# Mutating an antibody Fv against pyrimidine/purine nucleoside phosphorylase

The target is pyrimidine/purine nucleoside phosphorylase, an enzyme that cleaves nucleosides. The site lies mostly on its β-strands and adjoining loops, and mixes aromatic and charged side chains.

Target sequence: MSQFENVTIIKKANVYYDGKVTSRSILFQDGSKKTLGILMPGQYDFGTDEKEIMEILDGELLVKLPGQEVWSEIKGGQSFEVPAKSRFQMDVKKISDYCCSYIQNS

Starting Fv: VH: QVQLKQSGPGLVQPSQSLSITCTVSGFLETGYYVHWVRQSPGKGLEWLGLIDHDGDPYYSPAFISRLSISEDNSKSQVFFKMNSLQADDTAIYFCARNPGGRHSMYFLYWGQGTSVTVSS VL: DIVMTQSQKFMSTTVGDRVSITCKASQNIDYFLAWYQQKPGQSPKLLIYSASFRYTGVPDRFTGSGSGTDFTLTISNMQSEDLADYFCQQDVTEGYSTFGGGTKLEIK

Backbone model:
């Protein structure tokens, strides 16, 4: 999982929070989508349409998932899931490198 | 750096239409909506409607019968039109923009406002 | 509709004071609340989102707190430039939002 092969990369970046959160969209031949991006230190609120798997390749953040009252610590090499059609918060402590996978109904 | 600039008339006669153009400049964030909000002494801030990143408009039920929102993405412009203005439509009309992402509806950027007076 | 209530329309204060502005929602809105500052002749400016997150460039003296139905914007060490109107906004439901009636800070 260190690289993607035979993918389409959308050249225009996704940009949120005045550039503090960025990514690029990667489209796979099977129709699936991922994003590769950077989270700068800061506090963010995001919503989901599809279920998301957030893989933190390097960095450190706290995440508050739907239905939880407490924050979970996530470091490089760890991941977390966010349900479809929900909202979650991140408190990013260090610049974090991430891959987000968008999971459709199986 | 992101700016929303509004143009349109300031004085409107009763039963006429109001048209305002909101031009977005600066680095465009992804997946944002453009919203319309007005502010009047009697009712304060009122949300009127939005246009999403796909160009689909959504309207407040109170205004849906006389409100039209559209866009021209090639010019980074959003168009607001409201028909059949009455005296209590006198307000400052703003365009505003969410932070990006589909579900966060608070507004990072606001236009300068268009002061609209409906003479009765 | 979710009604947002700011019970105090006016508050008198002095420079250096601690000021607390309240906002109450008619139903549970979790943390989906924003605070705005507006000065005469200007557009609103975002101060706080998600109830307690301070927007970029907003001074540390502005603090948002609360969840559920009861929310507070606190200004510590009040400055003359903080004299303005303050509005809360709920953003629970996609595509529709409502605002509080506002609280105006005035010099005593």
């Amino acid at each position: 999982m260190s690289q993607f092969e035979n993918v389409t990369i959308i050249k225009k970046a996704n940009v949120y929070y005045d550039g503090k959160v960025t990514s690029r969209s990667i489209l796979f031949q099977d129709g699936s989508k991922k994003t590769l991006g950077i989270l700068m230190p800061g506090q963010y609120d995001f919503g989901t349409d599809e279920k998301e798997i957030m893989e933190i390749l390097d960095g450190e953040l706290l995440v508050k998932l739907p239905g939880q009252e407490v924050w979970s610590e996530i470091k490089g090499g760890q991941s977390f899931e966010v349900p479809a059609k929900s909202r979650f918060q991140m408190d990013v402590k260090k610049i974090s490198d991430y891959c987000c996978s968008y999971i459709q109904n199986s | 750096q992101v700016q929303l600039k509004q143009s349109g008339p300031g004085l409107v006669q009763p039963s006429q239409s109001l048209s305002i153009t909101c031009t977005v400049s600066g680095f465009l964030e992804t997946g944002y909506y453009v919203h319309w909000v007005r502010q009047s002494p009697g009712k304060g801030l009122e949300w009127l409607g939005l246009i999403d990143h796909d160009g689909d408009p959504y309207y407040s039920p109170a205004f849906i019968s006389r409100l039209s929102i559209s866009e021209d993405n090639s010019k980074s412009q959003v168009f607001f039109k409201m028909n059949s203005l009455q005296a209590d439509d006198t307000a400052i009309y703003f365009c505003a923009r969410n932070p990006g992402g589909r579900h966060s509806m608070y507004f990072l950027y606001w236009g300068q406002g268009t002061s609209v007076t409906v003479s009765s | 509709d979710i009604v947002m209530t700011q019970s105090q329309k006016f508050m008198s204060t002095t420079v250096g004071d601690r000021v607390s502005i309240t906002c109450k929602a008619s139903q549970n809105i979790d943390y989906f609340l924003a605070w705005y500052q507006q000065k005469p002749g200007q557009s609103p400016k975002l101060l706080i989102y998600s109830a307690s997150f301070r927007y970029t460039g907003v001074p540390d003296r502005f603090t948002g707190s609360g969840s559920g139905t009861d929310f507070t914007l606190t200004i510590s060490n009040m400055q003359s430039e903080d004299l303005a109107d303050y509005f809360c906004q709920q953003d629970v439901t996609e595509g529709y939002s409502t605002f509080g009636g506002g609280t105006k800070l005035e010099i005593k």

Binder residues are marked HC (heavy chain) or LC (light chain), and numbering is sequential along each chain. All structures and outcomes here come from computation, so real binding may differ. Each variant is built on the running best, initially the starting Fv, and compared with it.

## LC F53V

Is LC F53V expected to enhance or reduce affinity?

Prediction: Expected to reduce it. In CDR-L2, LC Phe53 lies against target Gln43, Trp71 and Gln89. Valine reaches only Gln43, so it is probably too short to cover this patch.

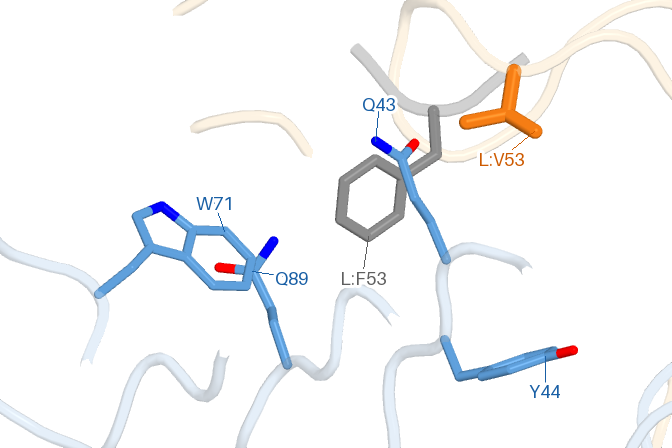
LC F53V near target Gln43, Tyr44, Trp71 and Gln89, with the old side chain gray, the new one orange and target residues blue. Only one of the repeated predictions is pictured each time, with dashes for its possible hydrogen bonds; the text follows the consensus of the predictions, so the two can differ.

## LC Y31R and LC F53Y

Does pairing LC Y31R with LC F53Y raise predicted binding?

Prediction: It doesn't; it lowers it. LC Tyr53 keeps the phenylalanine's contacts. In CDR-L1, LC Tyr31 rests on target Gln89, whereas arginine lies against target Lys64. Repulsion between these positive charges is a plausible cause, though neither mutation is tested alone.

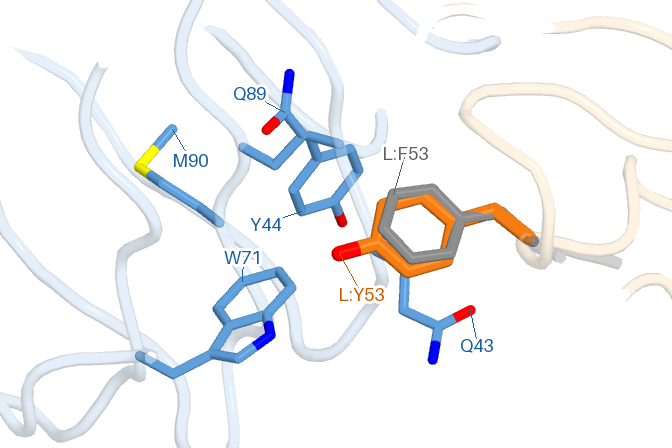
LC F53Y beside target Gln43, Tyr44, Trp71, Gln89 and Met90.

## HC R102K and LC S50H

Is the variant with HC R102K and LC S50H predicted to bind better, worse or the same?

Prediction: Much worse. HC Arg102 in CDR-H3 forms a salt bridge with target Asp49, and LC Ser50 in CDR-L2 hydrogen-bonds to target Asp45. The variant cannot be placed reliably on the target, so its contacts are unknown and neither mutation can be singled out.

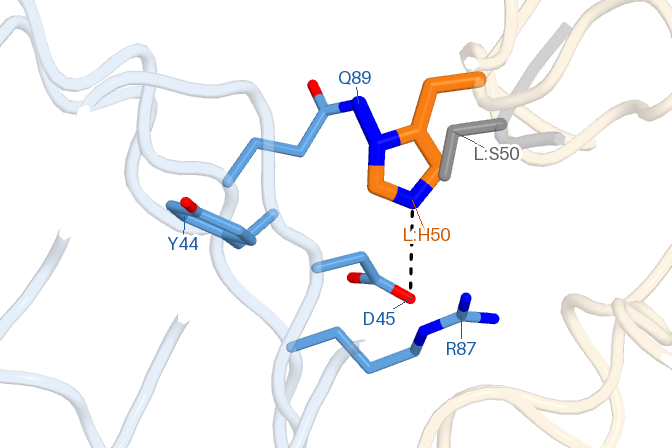
LC S50H with target Tyr44, Asp45, Arg87 and Gln89.

## HC S104V

Should we expect HC S104V to make a better or a worse binder?

Prediction: A much better binder. HC Ser104 in CDR-H3 hydrogen-bonds to the backbone of target Asp45. Valine instead packs against target Asp45, Phe46 and Arg87, suggesting that a branched side chain fills this space better.

Nearby, HC Pro99 gains a backbone-to-backbone hydrogen bond with target Tyr17, and HC Tyr106 moves its hydrogen bond from Tyr17 to Asp45. This variant becomes the running best.

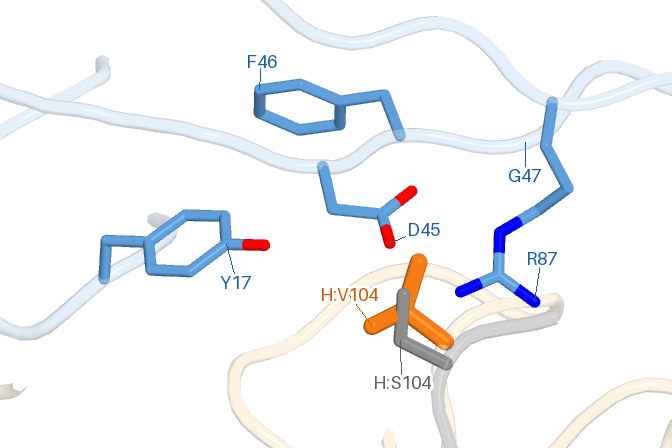
HC S104V among target Tyr17, Asp45, Phe46, Gly47 and Arg87.

## LC F53Q and LC Y55A

True or false: with LC F53Q and LC Y55A, predicted binding falls below the running best.

Prediction: True, it binds less well. LC Phe53 covers target Gln43, Tyr44, Trp71 and Gln89, while glutamine only grazes the last two. LC Ala55 cannot make the tyrosine's hydrogen bond to target Asp18. The pose shifts, and either CDR-L2 loss could be responsible.

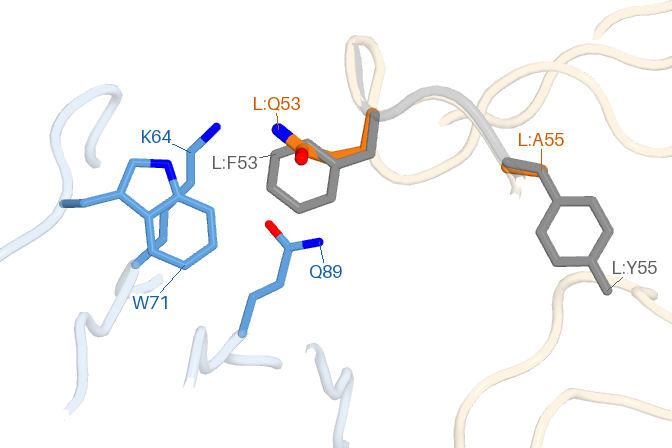
LC F53Q and LC Y55A with target Lys64, Trp71 and Gln89, the old binder overlaid on the new pose.

## HC P99I and HC H103R

If we make HC P99I and HC H103R, do we lose predicted affinity?

Prediction: No, it stays about level. In CDR-H3, HC Ile99 keeps proline's packing and backbone bond with target Tyr17. HC Arg103 replaces histidine's hydrogen bond to target Asp49 with a salt bridge and still touches Gly47. Similar partners may explain the similar result, and the running best stands.

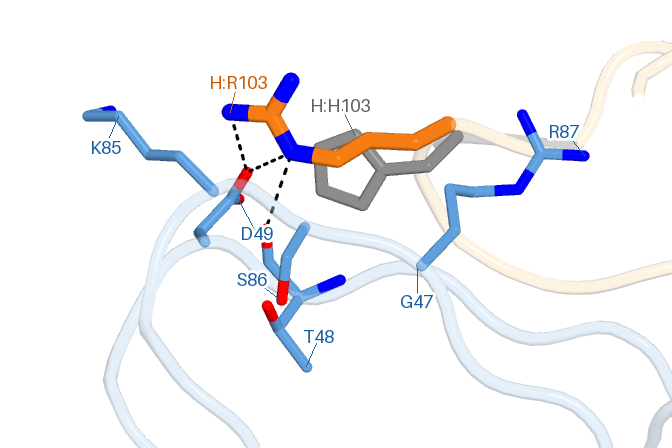
HC H103R beside target Gly47, Thr48, Asp49, Lys85, Ser86 and Arg87.

## HC G100N

Is HC G100N expected to be affinity-enhancing or affinity-reducing?

Prediction: Expected to be strongly reducing. HC Gly100 in CDR-H3 only brushes target Tyr16. Asparagine packs on target Tyr16 and Phe46 and bonds to the backbone of Asp45 and Gly47. However, HC Pro99 loses its backbone bond to Tyr17, and HC His103 its bond to Asp49. The added side chain seems to unseat the loop.

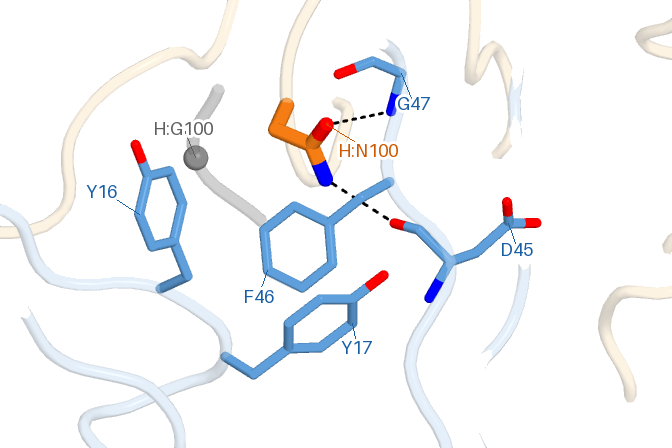
HC G100N among target Tyr16, Tyr17, Asp45, Phe46 and Gly47.

## HC P99A

Does HC P99A raise predicted binding?

Prediction: It doesn't; binding is roughly flat. HC Ala99 gives up proline's packing on target Tyr17 but keeps the backbone hydrogen bond, so the proline ring appears dispensable. The mutation is not carried forward.

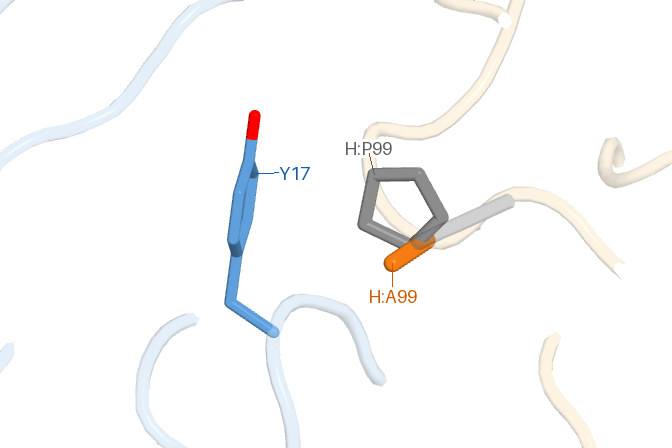
HC P99A beside target Tyr17.

## LC F53R

Is LC F53R predicted to bind better, worse or the same as the running best?

Prediction: Far worse. Arginine touches target Gln43 and Trp71 and hydrogen-bonds to Gln43 and the Met90 backbone, but loses phenylalanine's packing on Tyr44 and Gln89. HC Tyr106 also loses its bonds to target Asp45 and Arg87. Polar contacts apparently cannot substitute for the ring here.

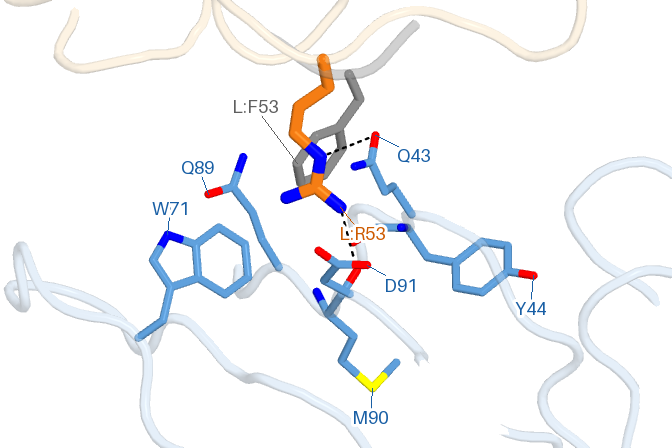
LC F53R with target Gln43, Tyr44, Trp71, Gln89, Met90 and Asp91.

## HC L28I and HC Y106W

Are HC L28I and HC Y106W expected to give a better or a worse binder?

Prediction: A worse binder. In CDR-H1, HC Ile28 packs on target Val15, which leucine only skims. In CDR-H3, HC Trp106 rests on target Tyr17, abandoning tyrosine's hydrogen bonds to Asp45 and Arg87. The missing hydroxyl is the likelier cause, though the pair cannot be separated.

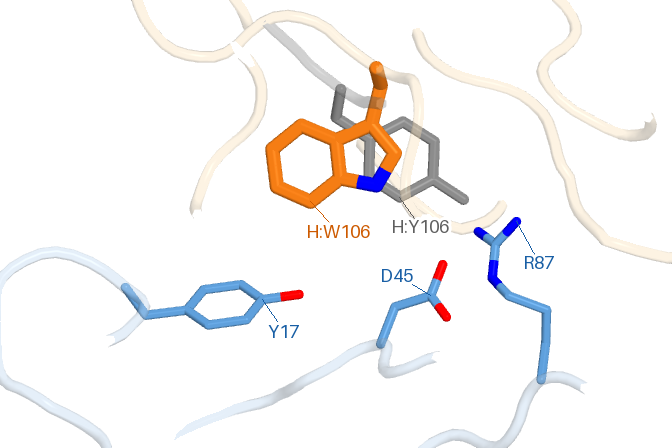
HC Y106W with target Tyr17, Asp45 and Arg87.

## HC G100K and HC G101S

True or false: with HC G100K and HC G101S, the Fv is predicted to bind less well.

Prediction: True, and by a wide margin. Both glycines lightly touch target Tyr16. HC Lys100 packs against it, while HC Ser101 just reaches target Gly47. HC Pro99 loses its hold on target Tyr17, and HC Tyr106 its bond to Asp45. The loop may need glycine's small size or flexibility at one or both positions.

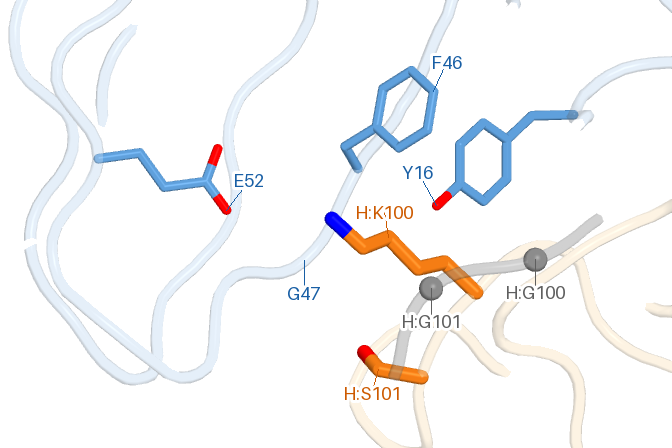
HC G100K and HC G101S with target Tyr16, Phe46, Gly47 and Glu52, the old binder overlaid on the new pose.

## HC Y106R

If we make HC Y106R, do we lose predicted affinity?

Prediction: Yes, it falls sharply. Tyrosine's neutral hydroxyl bonds to both target Asp45 and Arg87. Arginine forms a salt bridge with Asp45 and bonds to target Tyr17, but brings positive charge close to Arg87. That repulsion, along with lost packing at HC Val104, LC Ser50 and LC Phe53, probably outweighs the gain.

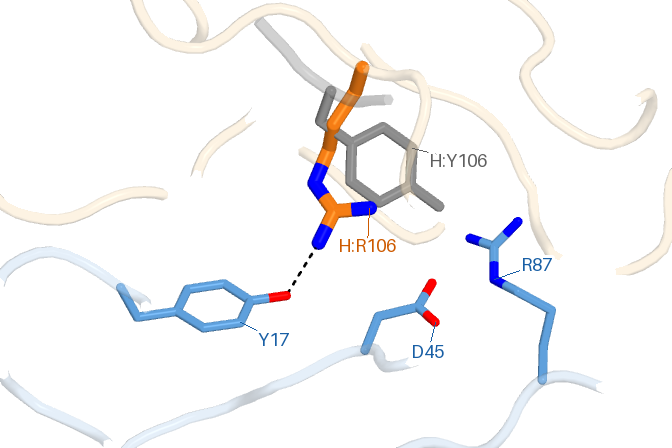
HC Y106R with target Tyr17, Asp45 and Arg87.

## HC G100P

Is HC G100P expected to enhance or reduce affinity?

Prediction: Expected to reduce it greatly. Where glycine hardly meets the target, proline packs on target Tyr16 and Phe46 and makes a backbone bond with Gly47. Yet HC Pro99 again loses its backbone bond to Tyr17. Asparagine, lysine and proline at HC position 100 all accompany this loss, suggesting that the loop's fit depends on glycine.

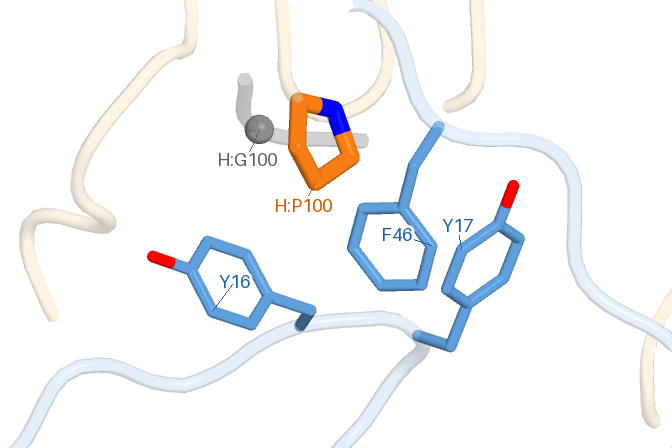
HC G100P with target Tyr16, Tyr17 and Phe46, the old binder overlaid on the new pose.

## HC P99I and HC V104T

Does combining HC P99I with HC V104T raise predicted binding?

Prediction: It does. HC Ile99 still packs on target Tyr17, but the backbone bond passes to HC Gly100. HC Thr104, shaped like valine but polar, keeps the packing on target Asp45 and drops that on Phe46 and Arg87.

Elsewhere, HC Arg97 gains a salt bridge to target Asp18 and HC Arg102 a backbone bond to Gly47, while LC Tyr55 releases Asp18. The benefit may come from this resettling of CDR-H3, and neither mutation can take sole credit. Both enter the running best.

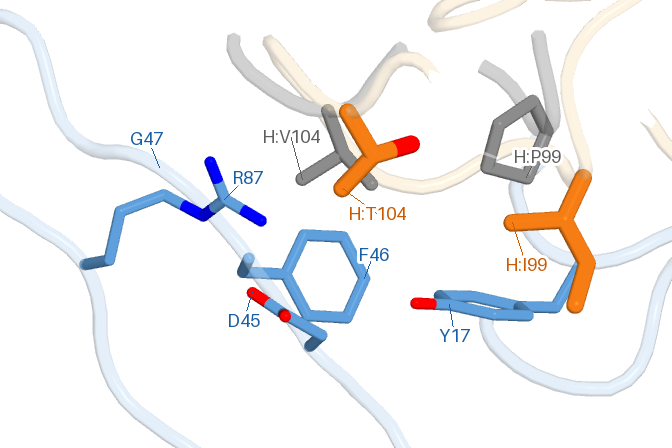
HC V104T and HC P99I among target Tyr17, Asp45, Phe46, Gly47 and Arg87.

## HC G101N

Is the HC G101N variant predicted to be better, worse or the same for binding?

Prediction: Worse. HC Gly101 now sits lightly against target Tyr17, Asp45 and Phe46, whereas asparagine packs on Tyr16. The newly gained bonds from HC Arg97, Gly100 and Arg102 disappear, so that loop arrangement may leave little room for a side chain.

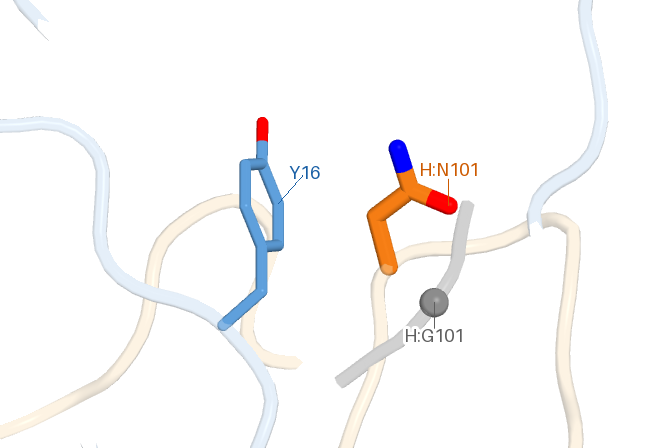
HC G101N beside target Tyr16, the old binder overlaid on the new pose.

## LC S50L

Should we expect a better or a worse binder from LC S50L?

Prediction: A far worse binder. LC Ser50 hydrogen-bonds to target Asp45 and Gln89, while leucine only packs against them, probably leaving polar groups without partners. LC Asp91 ends up near the like-charged Asp45, and the same CDR-H3 bonds are lost as with HC G101N.

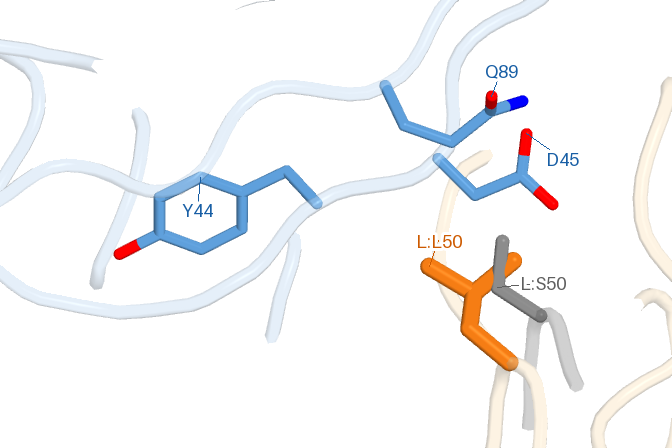
LC S50L with target Tyr44, Asp45 and Gln89.

## HC Y32L

True or false: HC Y32L is predicted to weaken binding.

Prediction: True. In CDR-H1, HC Tyr32 hydrogen-bonds to the side chain and backbone of target Asp18. Leucine, shorter and lacking a hydroxyl, makes no lasting target contact. HC Arg97 and Tyr109 also lose contacts with Asp18, suggesting that these residues support one another.

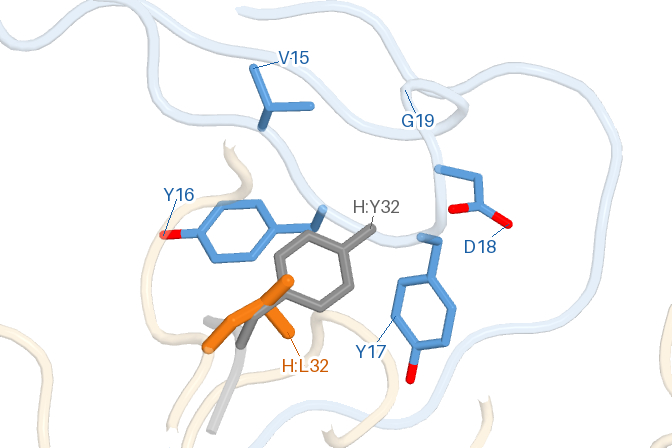
HC Y32L near target Val15, Tyr16, Tyr17, Asp18 and Gly19.

## The resulting design

The overall best carries HC P99I and HC S104T, the latter reached through valine. It is predicted to bind far better than the starting Fv, with a confidently modelled interface.

Final Fv: VH: QVQLKQSGPGLVQPSQSLSITCTVSGFLETGYYVHWVRQSPGKGLEWLGLIDHDGDPYYSPAFISRLSISEDNSKSQVFFKMNSLQADDTAIYFCARNIGGRHTMYFLYWGQGTSVTVSS VL: DIVMTQSQKFMSTTVGDRVSITCKASQNIDYFLAWYQQKPGQSPKLLIYSASFRYTGVPDRFTGSGSGTDFTLTISNMQSEDLADYFCQQDVTEGYSTFGGGTKLEIK

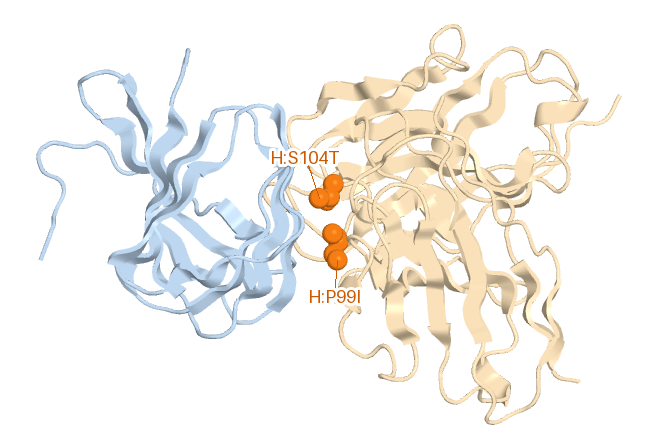
The whole final complex, with the target pale blue, the binder pale orange and side chains that differ from the start as orange spheres.

## What the target wants from a binder

The predictions favor a CDR-H3 that lies close along target Tyr17 and Asp45 to Gly47. That means glycine at HC 100 and 101 and a small branched residue at HC 104, best as threonine paired with HC Ile99. HC 99 is otherwise tolerant.

They also favor polar partners for the target's charges. HC Tyr32, Arg97 and Tyr109 surround target Asp18, while HC Arg102 and His103 meet Glu52 and Asp49, respectively. The hydroxyls of HC Tyr106 and LC Ser50 engage target Asp45, and LC Asp91 pairs with Arg87. The patch around target Trp71 is best covered by phenylalanine at LC 53.

The predictions disfavor shrinking or charging that ring, replacing those hydroxyl-bearing residues with nonpolar ones, and adding positive charge beside target Arg87 or, less certainly, Lys64. Extra contacts at the CDR-H3 glycines are not expected to repay the bonds that the loop loses.